# Designing a nanobody against a bacterial nucleotidyltransferase domain

The target is a bacterial polymerase beta nucleotidyltransferase domain-containing protein.

Target sequence: MDFGLKEFDLSYIIKKVSEFNEIEKAVIFGSRAKGNYKAGSDIDIAIMGDKVNFDVMSKLHSLLEDRGPLPYLFDIIDYTHLNHDELKAHIDRVGKVIYEKTVSNEKE

Starting nanobody, numbered sequentially along the chain: EVQLVESGGGLVQAGGSLRLSCAASGSTSGIVTQRWYRQAPGKQRELVASININGLTLYVDSVKGRFTISRDNAENTLYLQMNSLKPEDTAVYYCWDLVLGEDLREYWGQGTQVTVSS

Modelled complex:
């Protein structure tokens, strides 16, 4: 599943997400995950991790939108600290994992 | 279904302030992300400010420090406080809501005109 994205664009997103130790896992949801997107559709990303905070979300958003080469708008949410059961259930049902952190990334 | 109605636009001199409101009605419990967009004559519609379900706010560089997005969940109302207005801020301002029903769906308001005179 390529979410309507070029391989380079998806790899870029995954790479930027992986630069944050706070992010344990990232999931694309919304129309890109369901396959009913339009050409101009946003990219909806849920990020997970106990240490995810507003600073992490803001920096990731800037890397993807402001400083990245990609022509998309992003909607980034913190799944771990979300108090909205229906949205969590929706993400669980339709979301597709794009990144999951390995436990020993910093070993060396 | 959600209906969005903007208000608070008008004519103001450069340096002045306005507060825009966007009242949401209908099935508002599923509101996820809310934004203000603007469109000047002959230009493309552009993002101004966004607030997501976690409360994270984001602004386009041209309005940072001058505009503040906020919301009142009890009143289902989104606000844009606009200070230090410039003629370049002249546009029709639109609110936009991303709402979860069975799926995520976008809703737009009708727009409110803001005119900043020099």
């Amino acid at each position: 599943m390529d979410f309507g994205l070029k391989e380079f664009d998806l790899s870029y997103i995954i790479k930027k997400v992986s630069e944050f130790n706070e992010i344990e896992k990232a999931v694309i949801f919304g129309s890109r995950a369901k396959g009913n997107y339009k050409a101009g559709s946003d990219i909806d990303i849920a990020i997970m991790g106990d240490k995810v905070n507003f600073d992490v979300m803001s920096k990731l958003h800037s890397l993807l939108e402001d400083r990245g080469p990609l022509p998309y708008l992003f909607d980034i949410i913190d799944y771990t600290h979300l108090n909205h059961d229906e949205l969590k259930a929706h993400i669980d049902r339709v979301g597709k994992v794009i990144y999951e952190k390995t436990v020993s990334n910093e070993k060396e | 279904e959600v209906q969005l109605v903007e208000s608070g636009g008008g004519l103001v001199q450069a340096g002045g302030s306005l507060r825009l409101s966007c009242a949401a009605s209908g099935s508002t419990s599923g509101i996820v992300t809310q934004r203000w967009y603007r469109q000047a004559p002959g230009k493309q519609r552009e993002l101004v400010a966004s607030i997501n379900i976690n409360g994270l706010t984001l602004y386009v560089d041209s309005v940072k420090g001058r505009f503040t997005i906020s919301r009142d969940n009890a009143e289902n109302t989104l606000y844009l406080q606009m200070n230090s207005l410039k003629p370049e801020d002249t546009a029709v301002y639109y609110c936009w809501d991303l709402v979860l029903g069975e799926d995520l769906r976008e809703y737009w308001g009708q727009g409110t005109q803001v005119t900043v005179s020099s």

All structures here are computed, so every effect on binding is a prediction rather than a measurement.

## 1. N54Q

Assume N54Q is introduced. Is binding predicted to drop? No, it is predicted to rise.

In the binder's CDR2, N54 touches target D78 and hydrogen-bonds to its backbone. Glutamine keeps both interactions and also reaches target M57 and L82, so its extra length probably helps, although neighbouring binder I53 loses some contact. N54Q is carried forward.

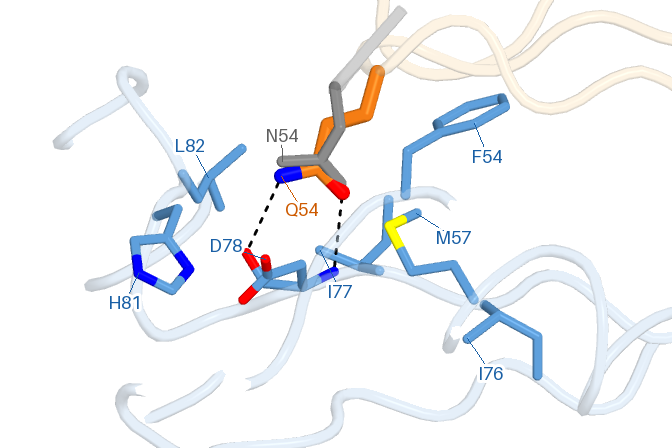
N54Q, with the old side chain gray, the new one orange, and target residues including M57, D78 and L82 blue. These views use one predicted model apiece and draw its polar contacts as dashes; the text counts only contacts that most of the models share.

## 2. L58I/L100Y

Is L58I/L100Y bad news for predicted binding? Yes, it is.

In CDR2, I58 keeps target H61 but loses E65. In CDR3, Y100 meets target E86, L87 and H90 just as leucine does, while binder D103 loses its salt bridge to target K34. The larger ring may disturb the loop, but neither swap is tested alone.

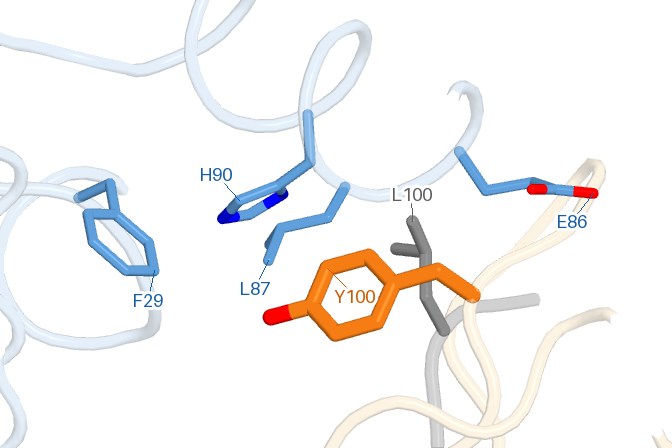
L100Y beside target E86, L87 and H90.

## 3. L58N

Does L58N tend to improve or spoil modelled binding? It seems to do neither.

Asparagine gives up leucine's contact with target E65 but adds a hydrogen bond to target H61, plausibly an even trade. The binder keeps L58.

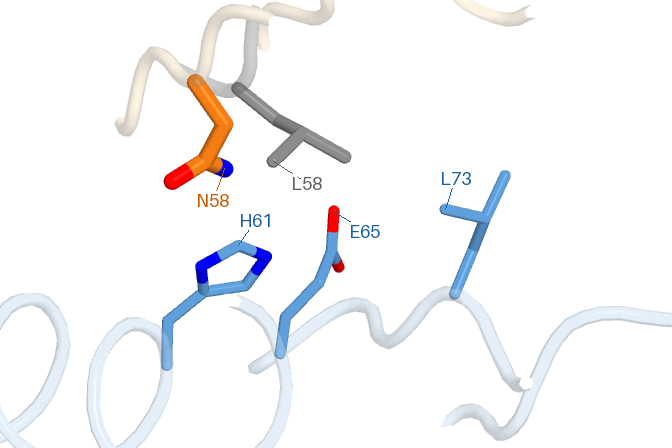
L58N near target H61, E65 and L73.

## 4. T57K/L104Y

Does the T57K/L104Y variant gain or lose affinity? Neither; predicted affinity is about level, and the swaps are set aside.

Binder position 57 only grazes target H61 with either side chain. In CDR3, Y104 stays against target H90 and exchanges F29 for G30, which suggests there is room for a ring.

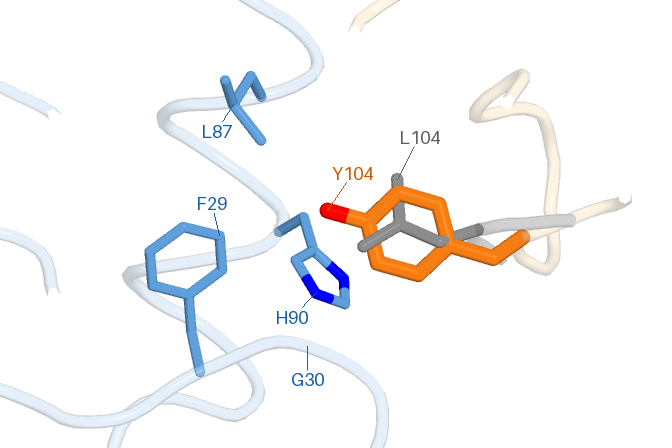
L104Y among target F29, G30 and H90.

## 5. Q54K/D103L

Does Q54K/D103L favour binding or disfavour it? It is predicted to disfavour it strongly.

This variant cannot be placed reliably on the target, so its contacts are unknown. Lysine replaces the binder amide lying against target M57, D78 and L82, while leucine cannot form binder D103's salt bridges with target K34 and R93. Either change could be responsible.

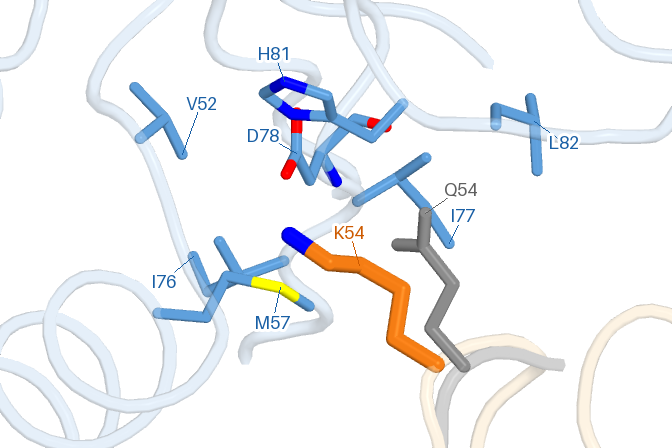
Q54K laid onto the earlier design's pose, near target M57, D78 and L82.

## 6. L58T

Is the L58T version expected to bind better than the best design so far? No, they are on par, and leucine stays.

The smaller threonine still touches target H61 but no longer E65. As with asparagine, that lost contact appears dispensable.

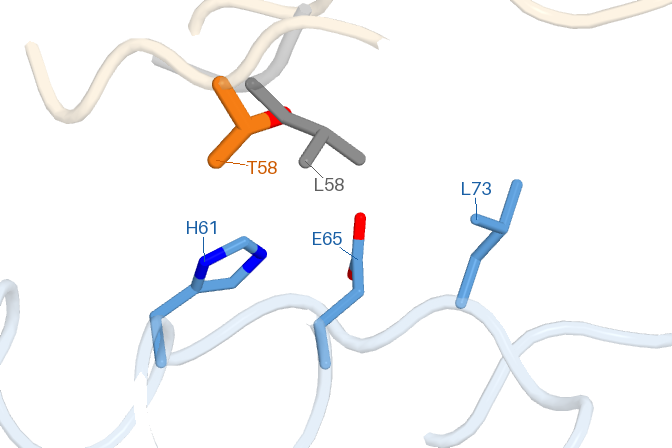
L58T beside target H61 and E65.

## 7. L56E

Suppose L56E is introduced. Is binding predicted to drop? Yes, it is.

In CDR2, L56 nestles among target F54, M57, S58, H61 and I76. Glutamate keeps most of these and hydrogen-bonds to H61, but loses I76. Putting a charge in this largely hydrophobic patch probably costs more than the bond repays.

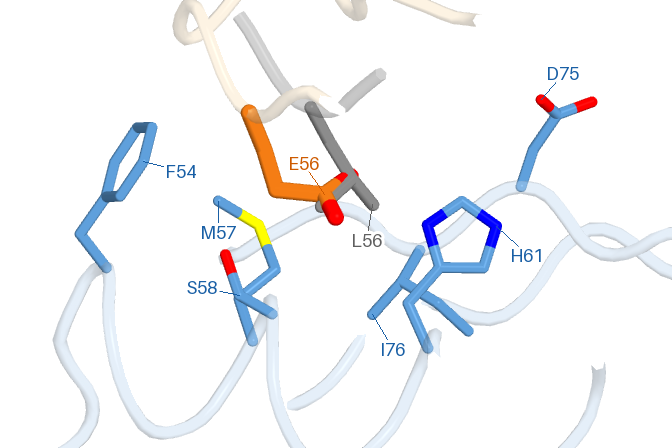
L56E among target F54, M57, H61 and I76.

## 8. Q54Y

Is Q54Y bad news for the binder? Yes, very bad news for predicted binding.

No dependable bound arrangement emerges. A bulky, rigid ring may not fit where glutamine reaches the backbone of target D78. As a lone swap, it shows how sensitive binder position 54 is.

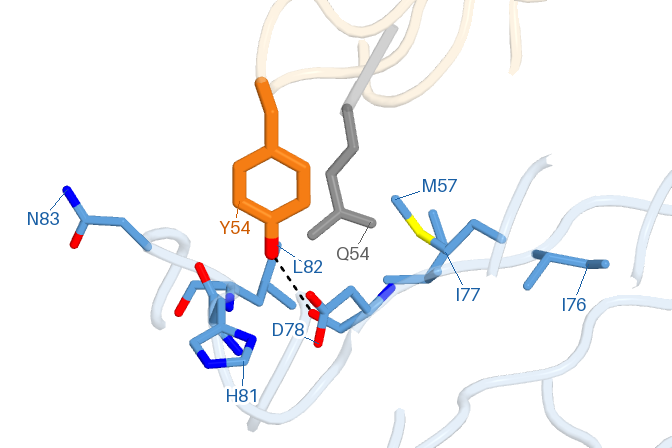
Q54Y near target M57, D78 and L82.

## 9. D103E

Does D103E tend to improve or spoil binding? The prediction suggests neither, so aspartate stays.

Binder D103 forms salt bridges with target K34 and R93, whereas glutamate only brushes K34 and H90. Those bridges seem to add little, perhaps because water competes for the charges.

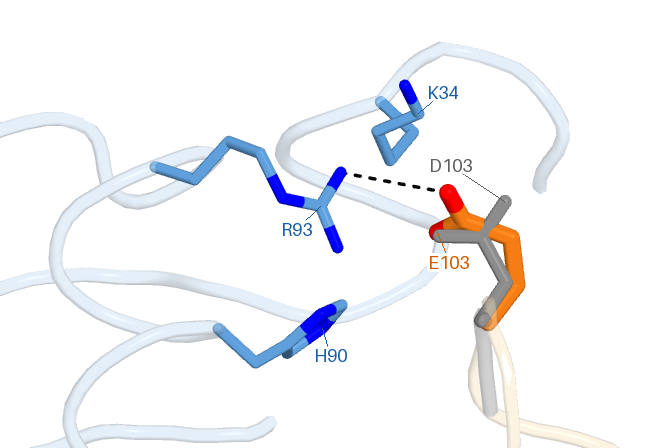
D103E near target K34, H90 and R93.

## 10. T33Y/L104A

Does T33Y/L104A gain or lose affinity? It loses predicted affinity.

In CDR1, Y33 preserves threonine's hydrogen bond to target D75. In CDR3, alanine gives up leucine's contacts with target F29 and H90. That lost packing is a plausible cause, though the bulk of tyrosine may also matter.

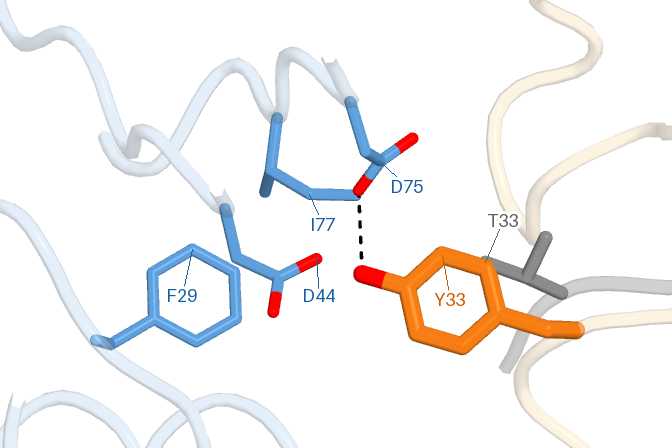
T33Y near target D44, D75 and I77.

## 11. L56D/L58I

Does L56D/L58I favour binding or disfavour it? It heavily disfavours computed binding.

Of the patch that binder L56 covers, aspartate retains only target F54, while binder I58 again holds target H61. Since other swaps at 58 are tolerated, suspicion falls on the short, charged D56, without proof.

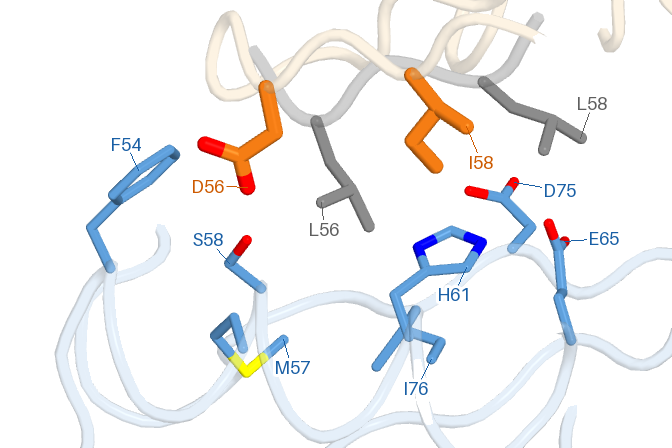
L56D/L58I facing target F54, M57, H61 and E65.

## 12. L56N/T57P/L104W

Is L56N/T57P/L104W a better binder than the best design so far? No, it is predicted to be far poorer.

Binder N56, though uncharged, also retains only target F54. Proline makes no lasting contact and may distort CDR2, while binder W104 lies against target F29, L87 and H90. Lost packing at 56 would fit the previous result, but the effects cannot be separated.

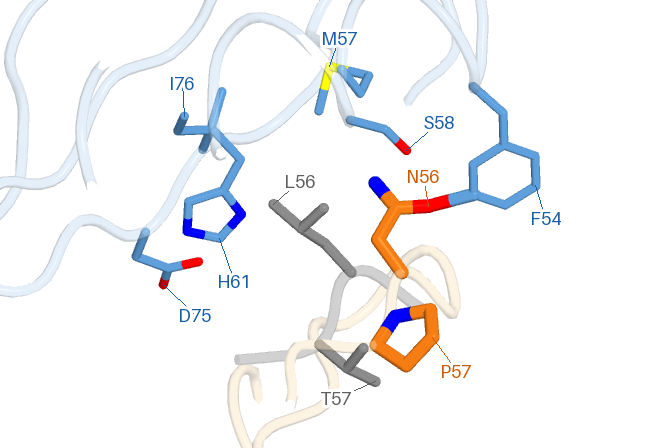
L56N/T57P near target F54, M57 and H61.

## 13. I53F

Assume I53F is made. Is binding predicted to drop? Yes, it is predicted to fall.

In CDR2, I53 touches target H84, and phenylalanine adds I77, L82 and L87. However, binder S29 loses its backbone hydrogen bond to target H84, and binder Q54 loses target L82. The ring may gain its contacts by displacing its neighbours.

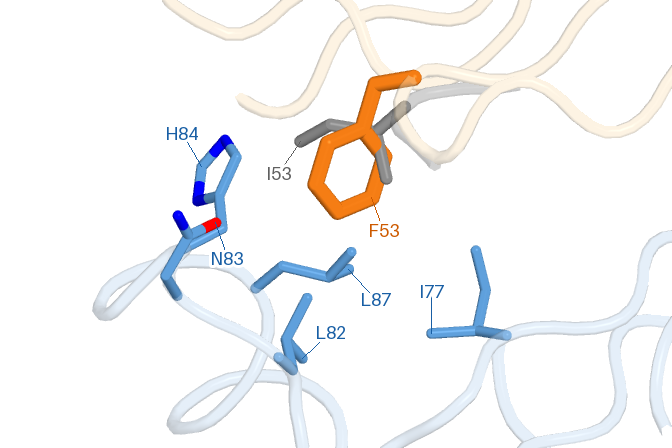
I53F among target I77, L82, H84 and L87.

## 14. S29N/V32Y

Would S29N/V32Y be bad news for binding? Yes, the prediction is unfavourable.

In CDR1, N29 loses the backbone hydrogen bond to target H84. Binder Y32 keeps target L87, reaches F29 and hydrogen-bonds to D44, but binder L104 parts from target F29 and H90. Tyrosine may crowd CDR3, though either swap could contribute.

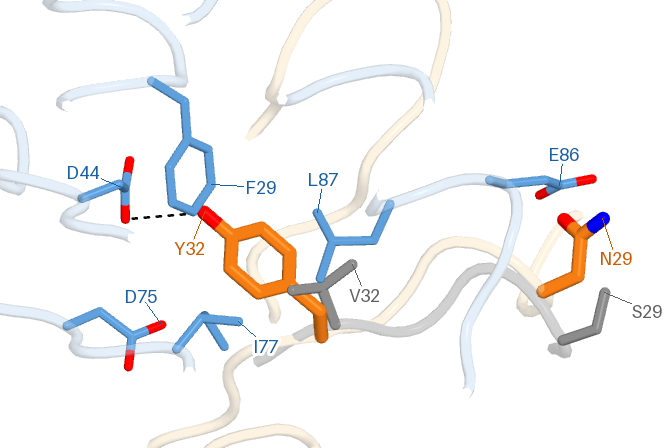
S29N/V32Y near target F29, D44, E86 and L87.

## 15. L56F/L98K

Does L56F/L98K tend to improve or spoil binding? It is predicted to improve it.

In CDR3, L98 has no stable target contact, whereas lysine forms salt bridges with target D42, D44 and D75. Binder F56 stays against target F54, M57 and S58 but loses H61 and I76. Matching the acidic cluster with a positive charge is the likelier benefit, although neither swap is isolated. Both are carried forward.

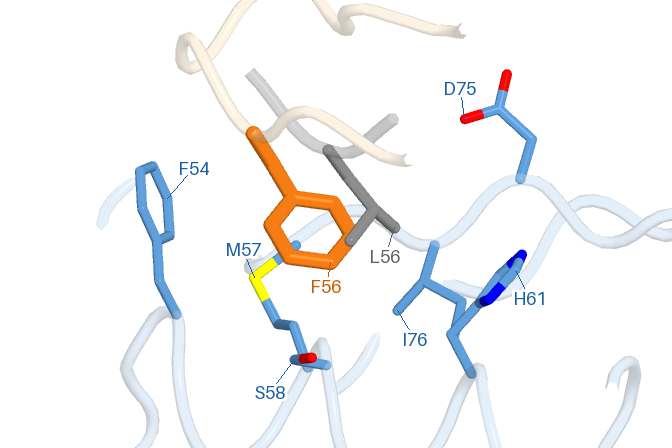
L56F against target F54, M57 and S58.

## 16. T33I/F56L/K98L

Does T33I/F56L/K98L gain or lose affinity? It is expected to lose affinity.

This variant undoes the previous swaps. Binder L56 regains target H61 and I76, but the salt bridges from position 98 vanish, and binder I33 lacks the hydroxyl that bonds to target D75. The result fits a need for polar partners at the acidic cluster, without singling out one swap.

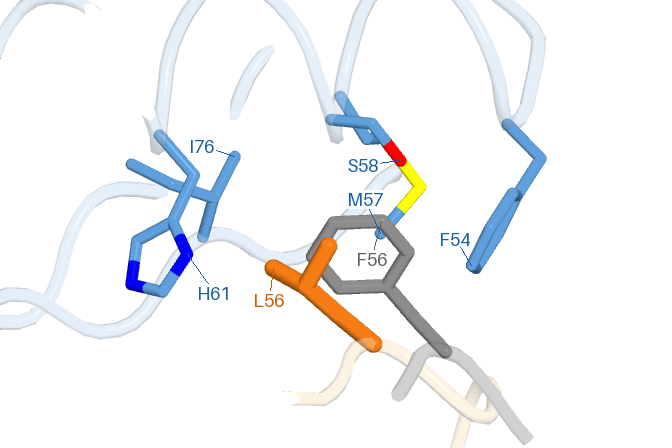
F56L among target F54, M57, H61 and I76.

## 17. G30N/L58N/L104F

Does G30N/L58N/L104F favour binding or disfavour it? It favours predicted binding.

In CDR1, G30 makes no lasting contact, whereas asparagine hydrogen-bonds to target H84 and E86. Binder F104 keeps target F29 and H90 and adds target G30, while binder N58 stays on target H61. Elsewhere, binder R35 and K64 gain salt bridges to target D75 and D66, respectively. L58N alone is neutral in variant 3, hinting that the other swaps matter more. All three are kept.

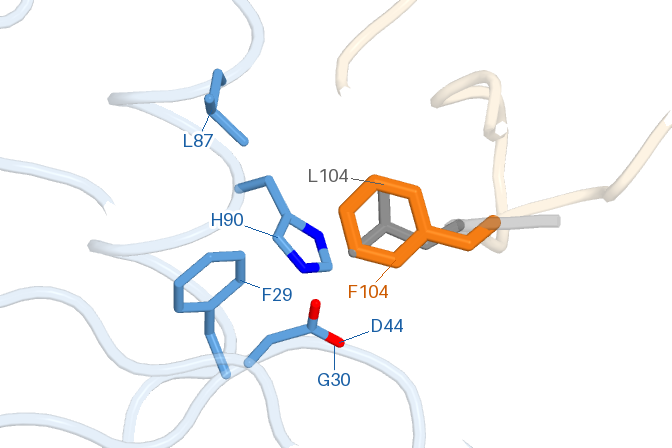
L104F among target F29, G30 and H90.

## The resulting design

The best design overall is variant 17, which carries G30N/N54Q/L56F/L58N/L98K/L104F and is predicted to bind far better than the start.

Final sequence: EVQLVESGGGLVQAGGSLRLSCAASGSTSNIVTQRWYRQAPGKQRELVASINIQGFTNYVDSVKGRFTISRDNAENTLYLQMNSLKPEDTAVYYCWDKVLGEDFREYWGQGTQVTVSS

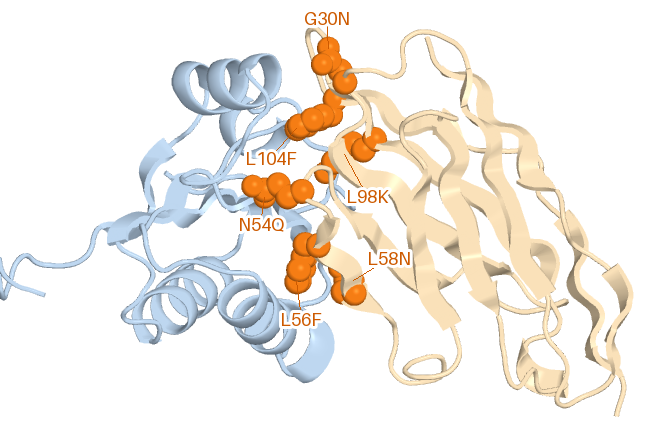
The final complex, with the target pale blue, the binder pale orange, and side chains that differ from the start as orange spheres.

## What this target wants from a binder

In CDR2, the predictions favour glutamine at 54, reaching the backbone of target D78; this is the only gain traced to a single swap. They also favour a hydrophobic leucine or phenylalanine at 56, against target F54 and M57. Binder position 58 is more forgiving, accepting leucine, asparagine or threonine.

Evidence from combined swaps favours lysine at binder 98 for the target's acidic D42, D44 and D75, supported by binder T33 and R35. It also points to a hydrogen-bonding asparagine at binder 30, near target H84 and E86, and a sizeable hydrophobic side chain at binder 104, against target F29 and H90.

The predictions discourage acidic or short polar side chains at binder 56, phenylalanine at 53 and tyrosine at 54. Less certainly, they discourage lysine at 54, alanine at 104 and tyrosine at 32, 33 or 100. A larger side chain that adds contacts can still leave the design worse off when its neighbours lose theirs.